How can a small protein grip a surface where aromatic rings and prolines lie among charged side chains of both signs? That is the problem this site on glutaredoxin poses for a 72-residue minibinder, since whatever it covers must give up contact with water.

Target sequence: MGPELRESIDAFVAEHRVVLFMKGTKDAPRCGFSNTCVQILNSMNVPFADVDILANEDLRQGMKDYSSWPTFPQLYVGGEFFGGCDITVDAFKDGSLKEELERAMLE

Starting binder: LRALAISERLREAIREVYREAMRRMRREGDYEAARRYLRDGLARLGVPRKFQDYFVAQFRIDVQEDIARANQ

Predicted starting complex, target first:
Amino acid sequence: MGPELRESIDAFVAEHRVVLFMKGTKDAPRCGFSNTCVQILNSMNVPFADVDILANEDLRQGMKDYSSWPTFPQLYVGGEFFGGCDITVDAFKDGSLKEELERAMLE
Amino acid sequence: LRALAISERLREAIREVYREAMRRMRREGDYEAARRYLRDGLARLGVPRKFQDYFVAQFRIDVQEDIARANQ
């Protein structure tokens, strides 16, 4: 991944308190795992930026390098990689996602 | 289990097993062999069965997507 793309990703996840890199968009998810994360965030009334990695193959490959995570969706909270679908679901069920989102919104 | 609790070293190891499973699928066309490779690799890394199941399900979708792109 080139330094220009890395800098762009750094800036984007720093500017938005919650970012979801996903297959499709939040209004039209293209994968059930991406849809699940959208539904969780919507149920919690959390504003988030969505980024469709299917529309940009360089970004899709770059995000795998950036997070060291092989799958989508990828959730970023407070500028840091939080997890994929599996981790987000577990954190939603045990309440830790709510705590992390509240912390990020207060900063 | 949060990404912040998973060491960077373990995350990278998971990524490499997943990448290799996809490479094997692309080269050999044997989904069940590639799926077994993925699950076995995750098991060796100590990944809990629940998360192995999530990665295997994700792998199936990624393989289907690759096949769809190859047919364009």
């Amino acid at each position: 991944m080139g330094p220009e793309l890395r800098e762009s990703i750094d800036a984007f996840v720093a500017e938005h308190r919650v970012v979801l890199f996903m297959k499709g968009t939040k209004d039209a998810p293209r994968c059930g795992f991406s849809n699940t994360c959208v539904q969780i965030l919507n149920s919690m009334n959390v504003p988030f930026a969505d980024v469709d990695i299917l529309a940009n193959e360089d970004l899709r490959q770059g995000m795998k390098d950036y997070s060291s995570w092989p799958t989508f969706p990828q959730l970023y909270v407070g500028g840091e990689f939080f997890g994929g679908c599996d981790i987000t679901v577990d954190a939603f069920k045990d309440g830790s996602l709510k705590e992390e989102l509240e912390r990020a919104m207060l900063e | 289990l949060r990404a912040l609790a998973i060491s960077e070293r373990l995350r990278e190891a998971i990524r490499e097993v997943y990448r290799e499973a996809m490479r094997r699928m692309r080269r050999e066309g044997d989904y069940e062999a590639a799926r077994r490779y993925l699950r076995d690799g995750l098991a060796r890394l100590g990944v809990p069965r629940k998360f192995q199941d999530y990665f295997v399900a994700q792998f199936r979708i990624d393989v289907q997507e690759d096949i769809a792109r190859a047919n364009q």

All structures described here are computational predictions, and each outcome is calculated from the modelled interface, not measured. Each candidate is made from and compared with the reference, the best design so far.

## Candidate 1: F51L

Phe51, in the binder's third helix, rests against target Asp86. What does F51L do?

Result: Predicted affinity increases, and this becomes the reference. Leu51 lies against target Trp69 instead, suggesting that the smaller, branched side chain fits better beside that ring.

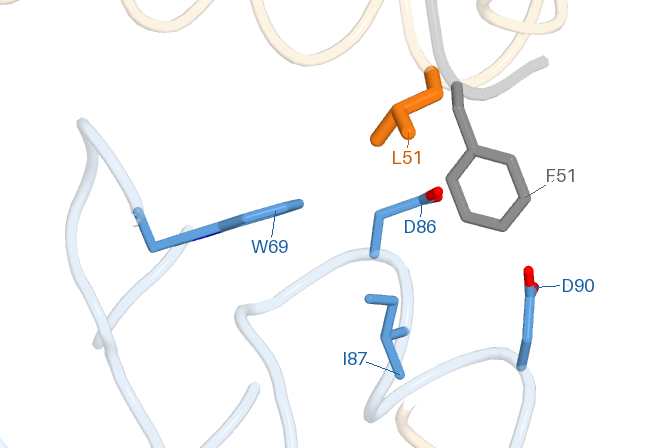
F51L beside target Trp69 and Asp86, with the old side chain gray, the new one orange and target residues blue. These views use one predicted model apiece and draw its polar contacts as dashes; only those that persist from model to model count as bonds in the text.

## Candidate 2: R15E

Arg15, in the binder's first helix, touches target Lys64, Asp65 and Ser68, with a salt bridge to Asp65 and a hydrogen bond to the Lys64 backbone. What follows when R15E reverses its charge?

Result: Predicted affinity is about the same, so the reference stays. Glu15 contacts target Ser68 and Pro70 but sits near the like-charged Asp65. Binder Arg19 takes over the salt bridge, which may compensate.

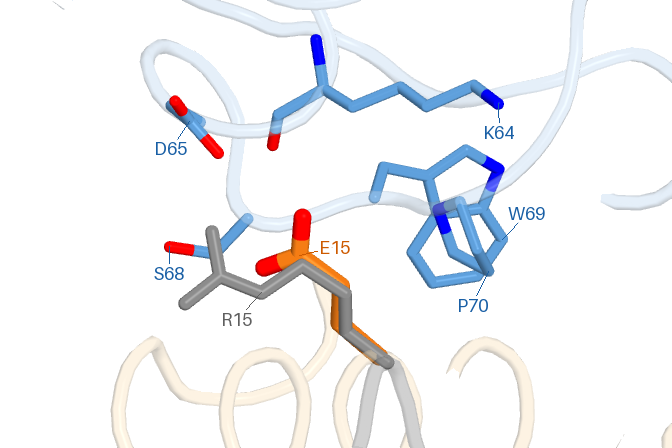
R15E with target Lys64, Asp65, Ser68 and Pro70.

## Candidate 3: R11M

Binder Arg11, in the first helix, hydrogen-bonds to the backbone of target Ser67 and lies against Ser68 and Trp69. How does R11M fare?

Result: It is expected to hurt badly and is set aside. The binder can no longer be placed reliably on the target. Methionine is long but cannot donate a side-chain hydrogen bond, so arginine's charged tip probably serves as an anchor.

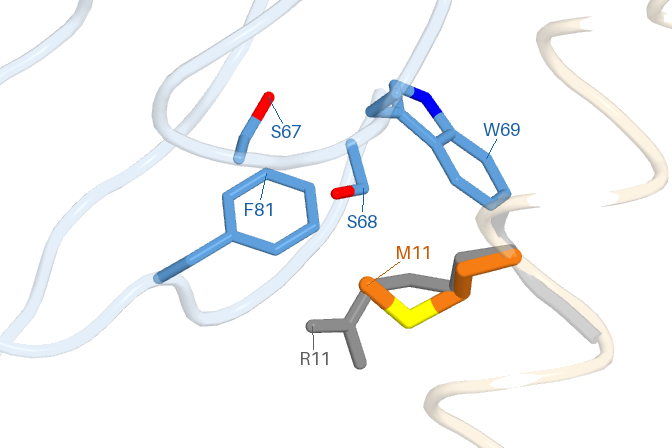
R11M overlaid on the reference pose, with target Ser67, Ser68 and Trp69.

## Candidate 4: Y54E

Binder Tyr54, in the third helix, contacts target Phe33, Cys85 and Asp86 and hydrogen-bonds to the Cys85 backbone. What happens with Y54E?

Result: The mutation is predicted to stabilize the complex greatly and is carried forward. Glu54 touches target Phe33 and Asp86 and hydrogen-bonds to the Asp86 backbone. Backbone NH groups near the start of a helix are good partners for a carboxylate, which may outweigh repulsion from the Asp86 side chain.

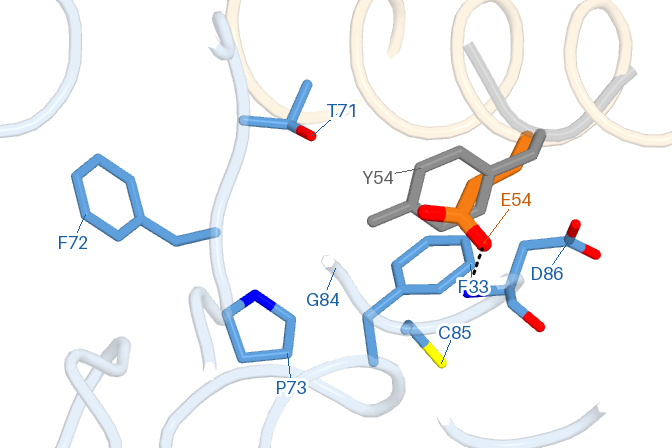
Y54E with target Phe33, Cys85 and Asp86.

## Candidate 5: E65Y

Farther along the third helix, binder Glu65 forms salt bridges with target Lys23 and Arg60. What is the effect of E65Y?

Result: Predicted affinity decreases sharply, and Glu65 stays. Tyr65 only grazes target Leu54. Binder Arg69 gains a salt bridge to target Glu57, apparently too little to replace the lost charge pairing.

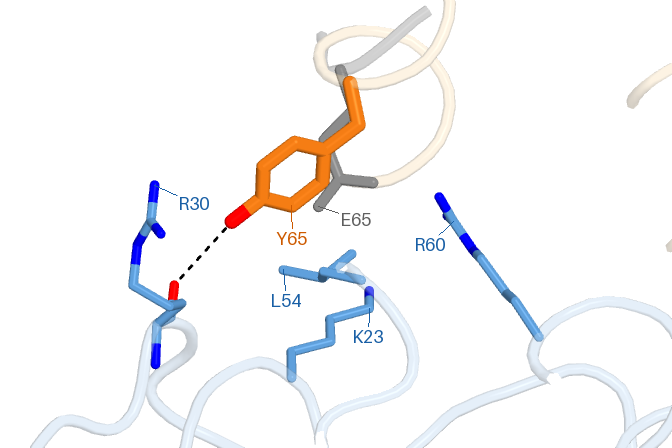
E65Y with target Lys23, Leu54 and Arg60.

## Candidate 6: L1I+Q58W

Leu1, in the binder's opening loop, brushes target Glu100. Binder Gln58, in the third helix, contacts target Phe33 and Thr71 and hydrogen-bonds to the Phe72 backbone. What does L1I+Q58W do?

Result: The pair is predicted to destabilize the complex severely, and neither mutation is kept. No dependable binding arrangement emerges. Crowding by tryptophan is a plausible cause, although the two changes cannot be separated.

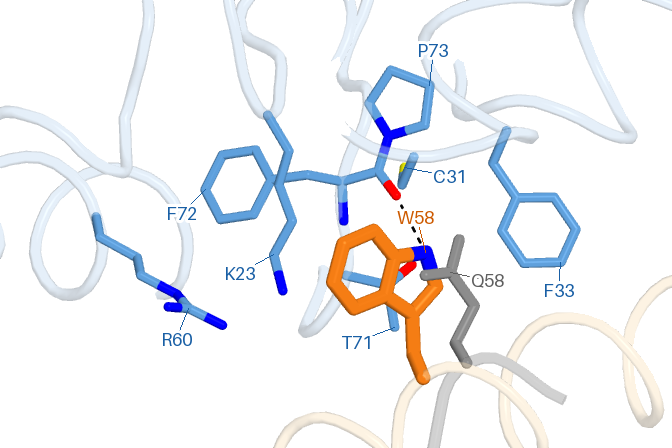
Q58W with target Phe33, Thr71 and Phe72.

## Candidate 7: E65Q

Binder Glu65 pairs with target Lys23 and Arg60. What if E65Q puts an amide in place of its carboxylate?

Result: This is expected to hurt greatly, and the reference holds. The binder's placement becomes uncertain. Because glutamine is nearly the same size as glutamate, the missing negative charge is the likely reason.

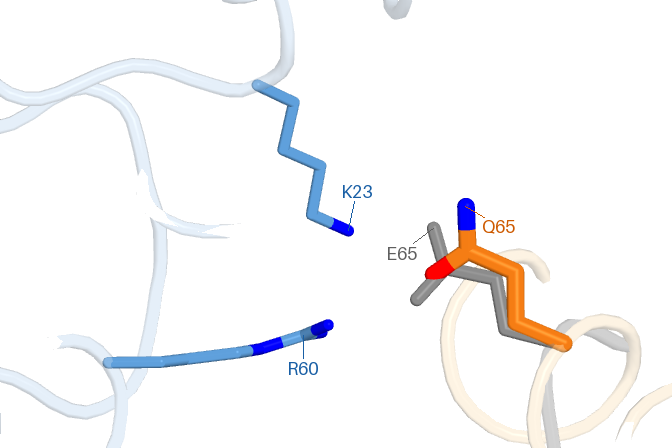
E65Q overlaid on the reference pose, with target Lys23 and Arg60.

## Candidate 8: L4Y+R19E

Binder Leu4, in the opening loop, makes glancing contact with target Phe81 and Phe82, while binder Arg19, in the first helix, forms a salt bridge with target Asp65. How does L4Y+R19E compare?

Result: Together the mutations are expected to help, and both join the reference. Tyr4 rests on target Phe82 and Ser96, Glu19 pairs with target Lys64, and binder Arg15 gains contact with target Pro70. The benefit could come from the loop packing, the new charge pair or both.

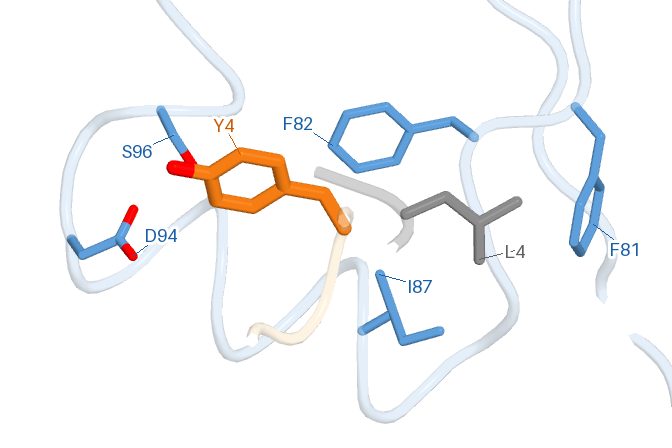
L4Y with target Phe81, Phe82 and Ser96.

## Candidate 9: E54A

Binder Glu54 touches target Phe33, Cys85 and Asp86, bonding to the Asp86 backbone while close to its negative charge. What comes of trimming it with E54A?

Result: Predicted affinity decreases, so Glu54 remains. Ala54 touches only target Asp86, and binder Ala57 and Ile61 lose contact with target Phe33. Relief from repulsion seems not to repay the lost hydrogen bond and packing.

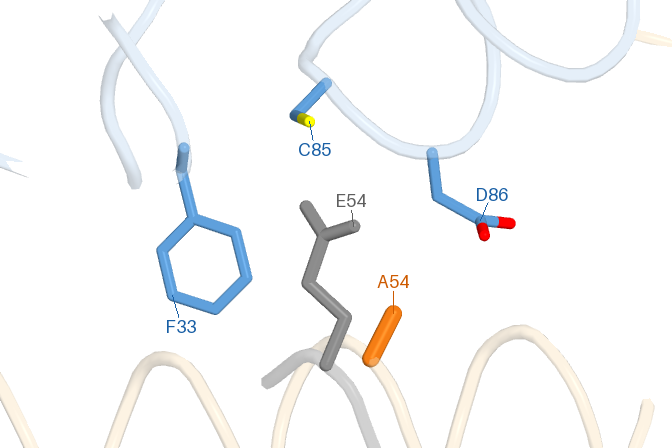
E54A with target Phe33, Cys85 and Asp86.

## Candidate 10: Y18I

Binder Tyr18, in the first helix, lies against target Pro70 and Thr71. What does Y18I change?

Result: It is predicted to destabilize the complex strongly and is dropped. Ile18 reaches only Pro70. Binder Tyr4, Ile14 and Arg15 lose their respective contacts with target Phe82, Pro70 and Ser68, and binder Lys50 comes near the like-charged target Lys93. A broad ring here may help seat the whole binder.

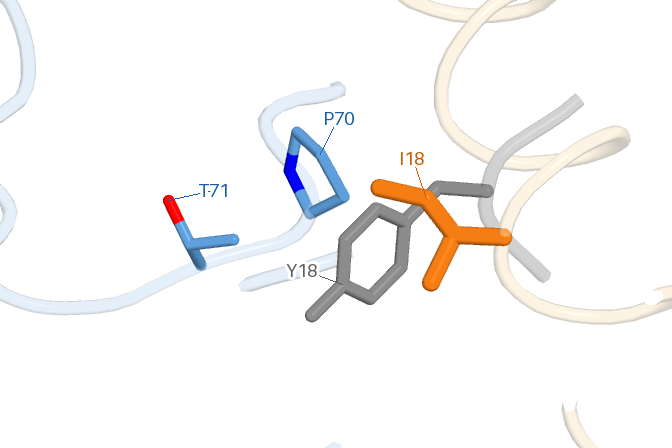
Y18I with target Pro70 and Thr71.

## Candidate 11: E65D

Binder Glu65 bridges to target Lys23 and Arg60. What happens when E65D keeps the charge on a shorter side chain?

Result: The change is expected to hurt and is not adopted. Asp65 has no lasting contact with the target, though binder Tyr4 now touches target Ala91. Taken with the tyrosine and glutamine variants, this suggests that the position needs both charge and reach.

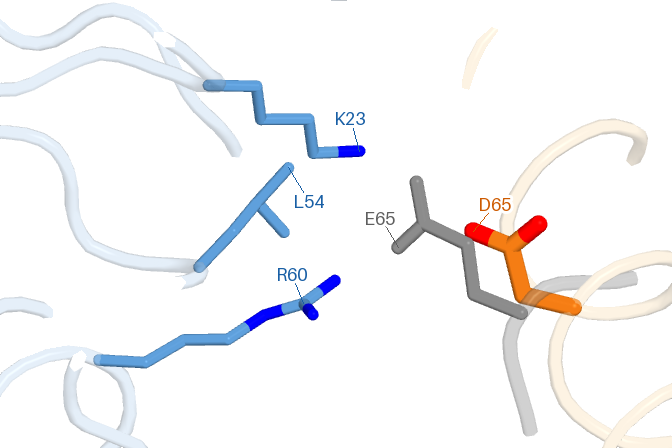
E65D with target Lys23, Leu54 and Arg60.

## Candidate 12: Y18F+Q58H

Binder Tyr18 covers target Pro70 and Thr71, and binder Gln58 meets target Phe33 and Thr71 while hydrogen-bonding to the Phe72 backbone. Where does Y18F+Q58H lead?

Result: Predicted affinity is essentially unchanged, and the reference stands. Phe18 and His58 keep the same packing partners, without the backbone hydrogen bond. Both that bond and the tyrosine hydroxyl may be dispensable, unless the mutations offset each other.

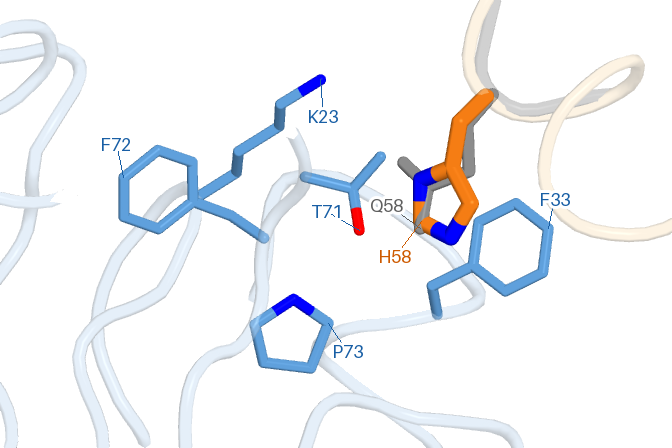
Q58H with target Phe33, Thr71 and Phe72.

## Candidate 13: I61K

Binder Ile61, in the third helix, leans on target Phe33. How does I61K affect the complex?

Result: It is predicted to destabilize it, so Ile61 is retained. Lys61 touches target Cys31 as well as Phe33, but drawing a charge out of water beside these nonpolar residues probably costs more than the added contact returns.

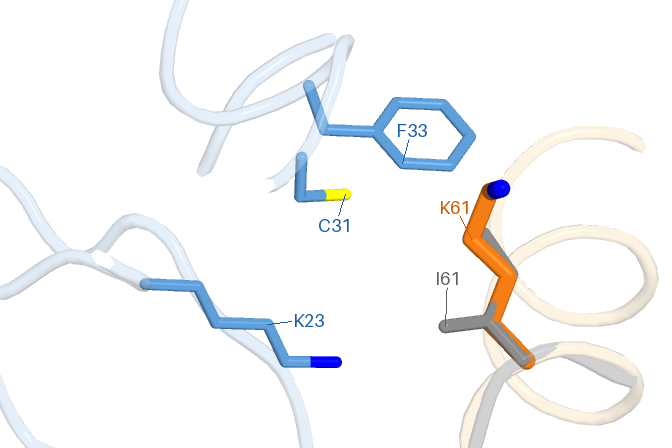
I61K with target Lys23, Cys31 and Phe33.

## Candidate 14: E12Y

Binder Glu12, in the first helix, lightly touches target Ser68. What does E12Y do there?

Result: It is expected neither to help nor to hurt appreciably, and is left out. Tyr12 also just skims Ser68, so this position probably lies too near the edge for either side chain to contribute much.

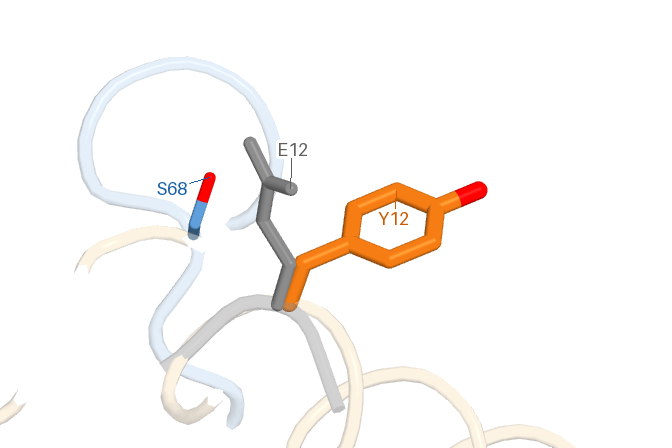
E12Y with target Ser68.

## Candidate 15: R15L

Binder Arg15 now contacts target Lys64, Asp65, Ser68 and Pro70, with a salt bridge to Asp65. What follows from R15L?

Result: Predicted affinity increases, making this the reference. Leu15 keeps contact with target Lys64, Ser68 and Pro70, although the salt bridge goes and binder Tyr4 leaves target Phe82. Leucine may suit the proline ring and lysine's carbon chain while removing a positive charge near Lys64. The neutral outcome of R15E also suggests that arginine is not required here.

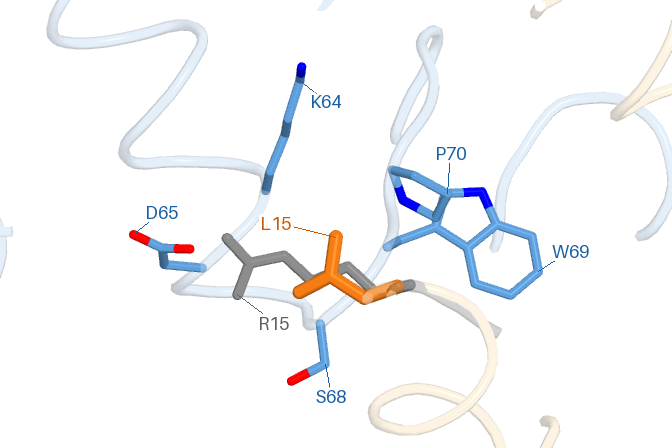
R15L with target Lys64, Asp65, Ser68 and Pro70.

## Candidate 16: I14K

Binder Ile14, in the first helix, sits against target Pro70. How does I14K fare?

Result: A large decrease in predicted affinity leaves the reference in place. Lys14 finds no consistent partner, and binder Ile6 and Leu51 both lose contact with target Trp69. The charge likely disrupts a nonpolar cluster around this target loop.

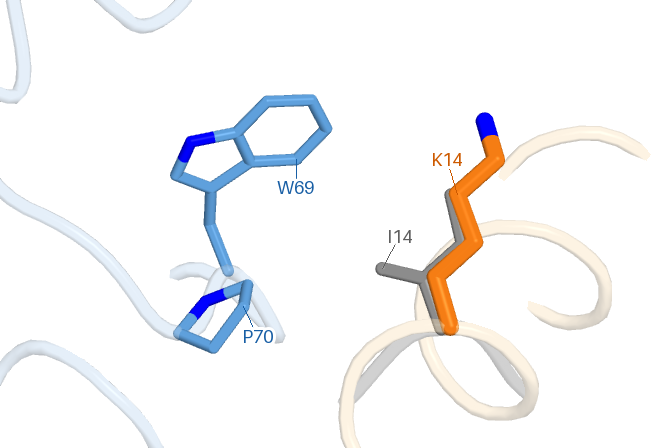
I14K with target Trp69 and Pro70.

## Candidate 17: E54W

Binder Glu54 contacts target Phe33, Cys85 and Asp86 and hydrogen-bonds to the Asp86 backbone. What is the effect of E54W?

Result: It is expected to hurt and is not kept. Trp54 touches the same residues but lacks the hydrogen bond. Tyrosine, alanine and tryptophan all trail glutamate, which points to the Asp86 backbone bond mattering more than bulk.

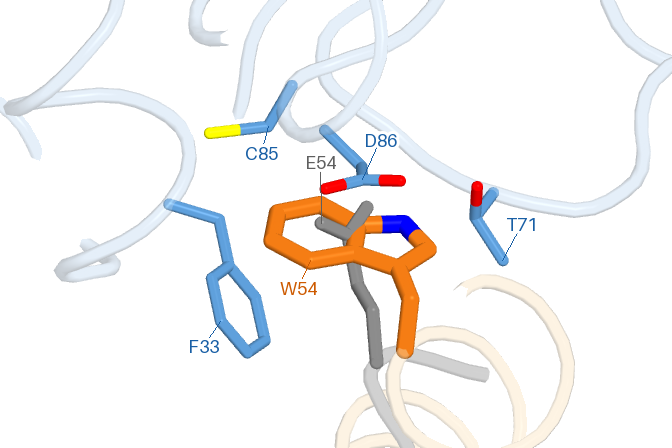
E54W with target Phe33, Cys85 and Asp86.

## What does this target want from a binder?

The best design overall carries L4Y+R15L+R19E+F51L+Y54E. Its interface is modelled with confidence, and its predicted affinity is far above that of the start.

Its sequence: LRAYAISERLREAILEVYEEAMRRMRREGDYEAARRYLRDGLARLGVPRKLQDEFVAQFRIDVQEDIARANQ

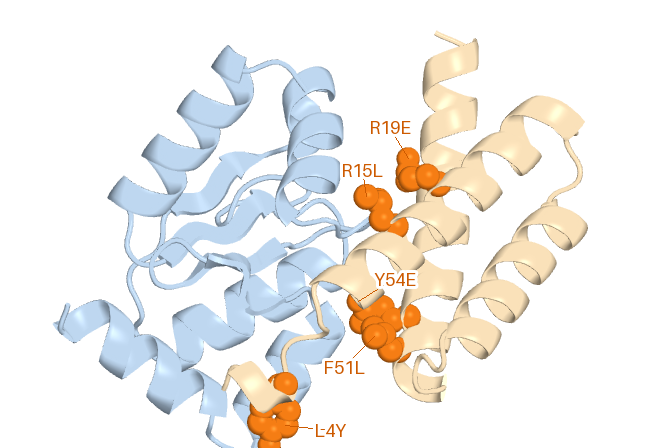
The whole final complex, with the target pale blue, the binder pale orange and side chains that differ from the start as orange spheres.

The predictions favor a nonpolar cover over the target's Trp69, Pro70 and Thr71 loop, supplied by binder Ile14, Leu15, Leu51 and an aromatic ring at position 18, alongside the untested Ile6 and Phe55. Binder Ile61 provides similar cover for target Phe33.

They also favor well-placed polar anchors: binder Arg11 at the backbone of target Ser67, binder Glu54 at the backbone of target Asp86, and binder Glu65 reaching target Lys23 and Arg60. Binder Tyr4 and Glu19 are supported only as a pair, while position 12 appears tolerant.

On the binder, the predictions argue against lysine at 14 or 61, isoleucine in place of the ring at 18, giving up the backbone hydrogen bonds made by Arg11 and Glu54, and neutralizing or shortening Glu65. With less certainty, they also disfavor a side chain as bulky as tryptophan at 58.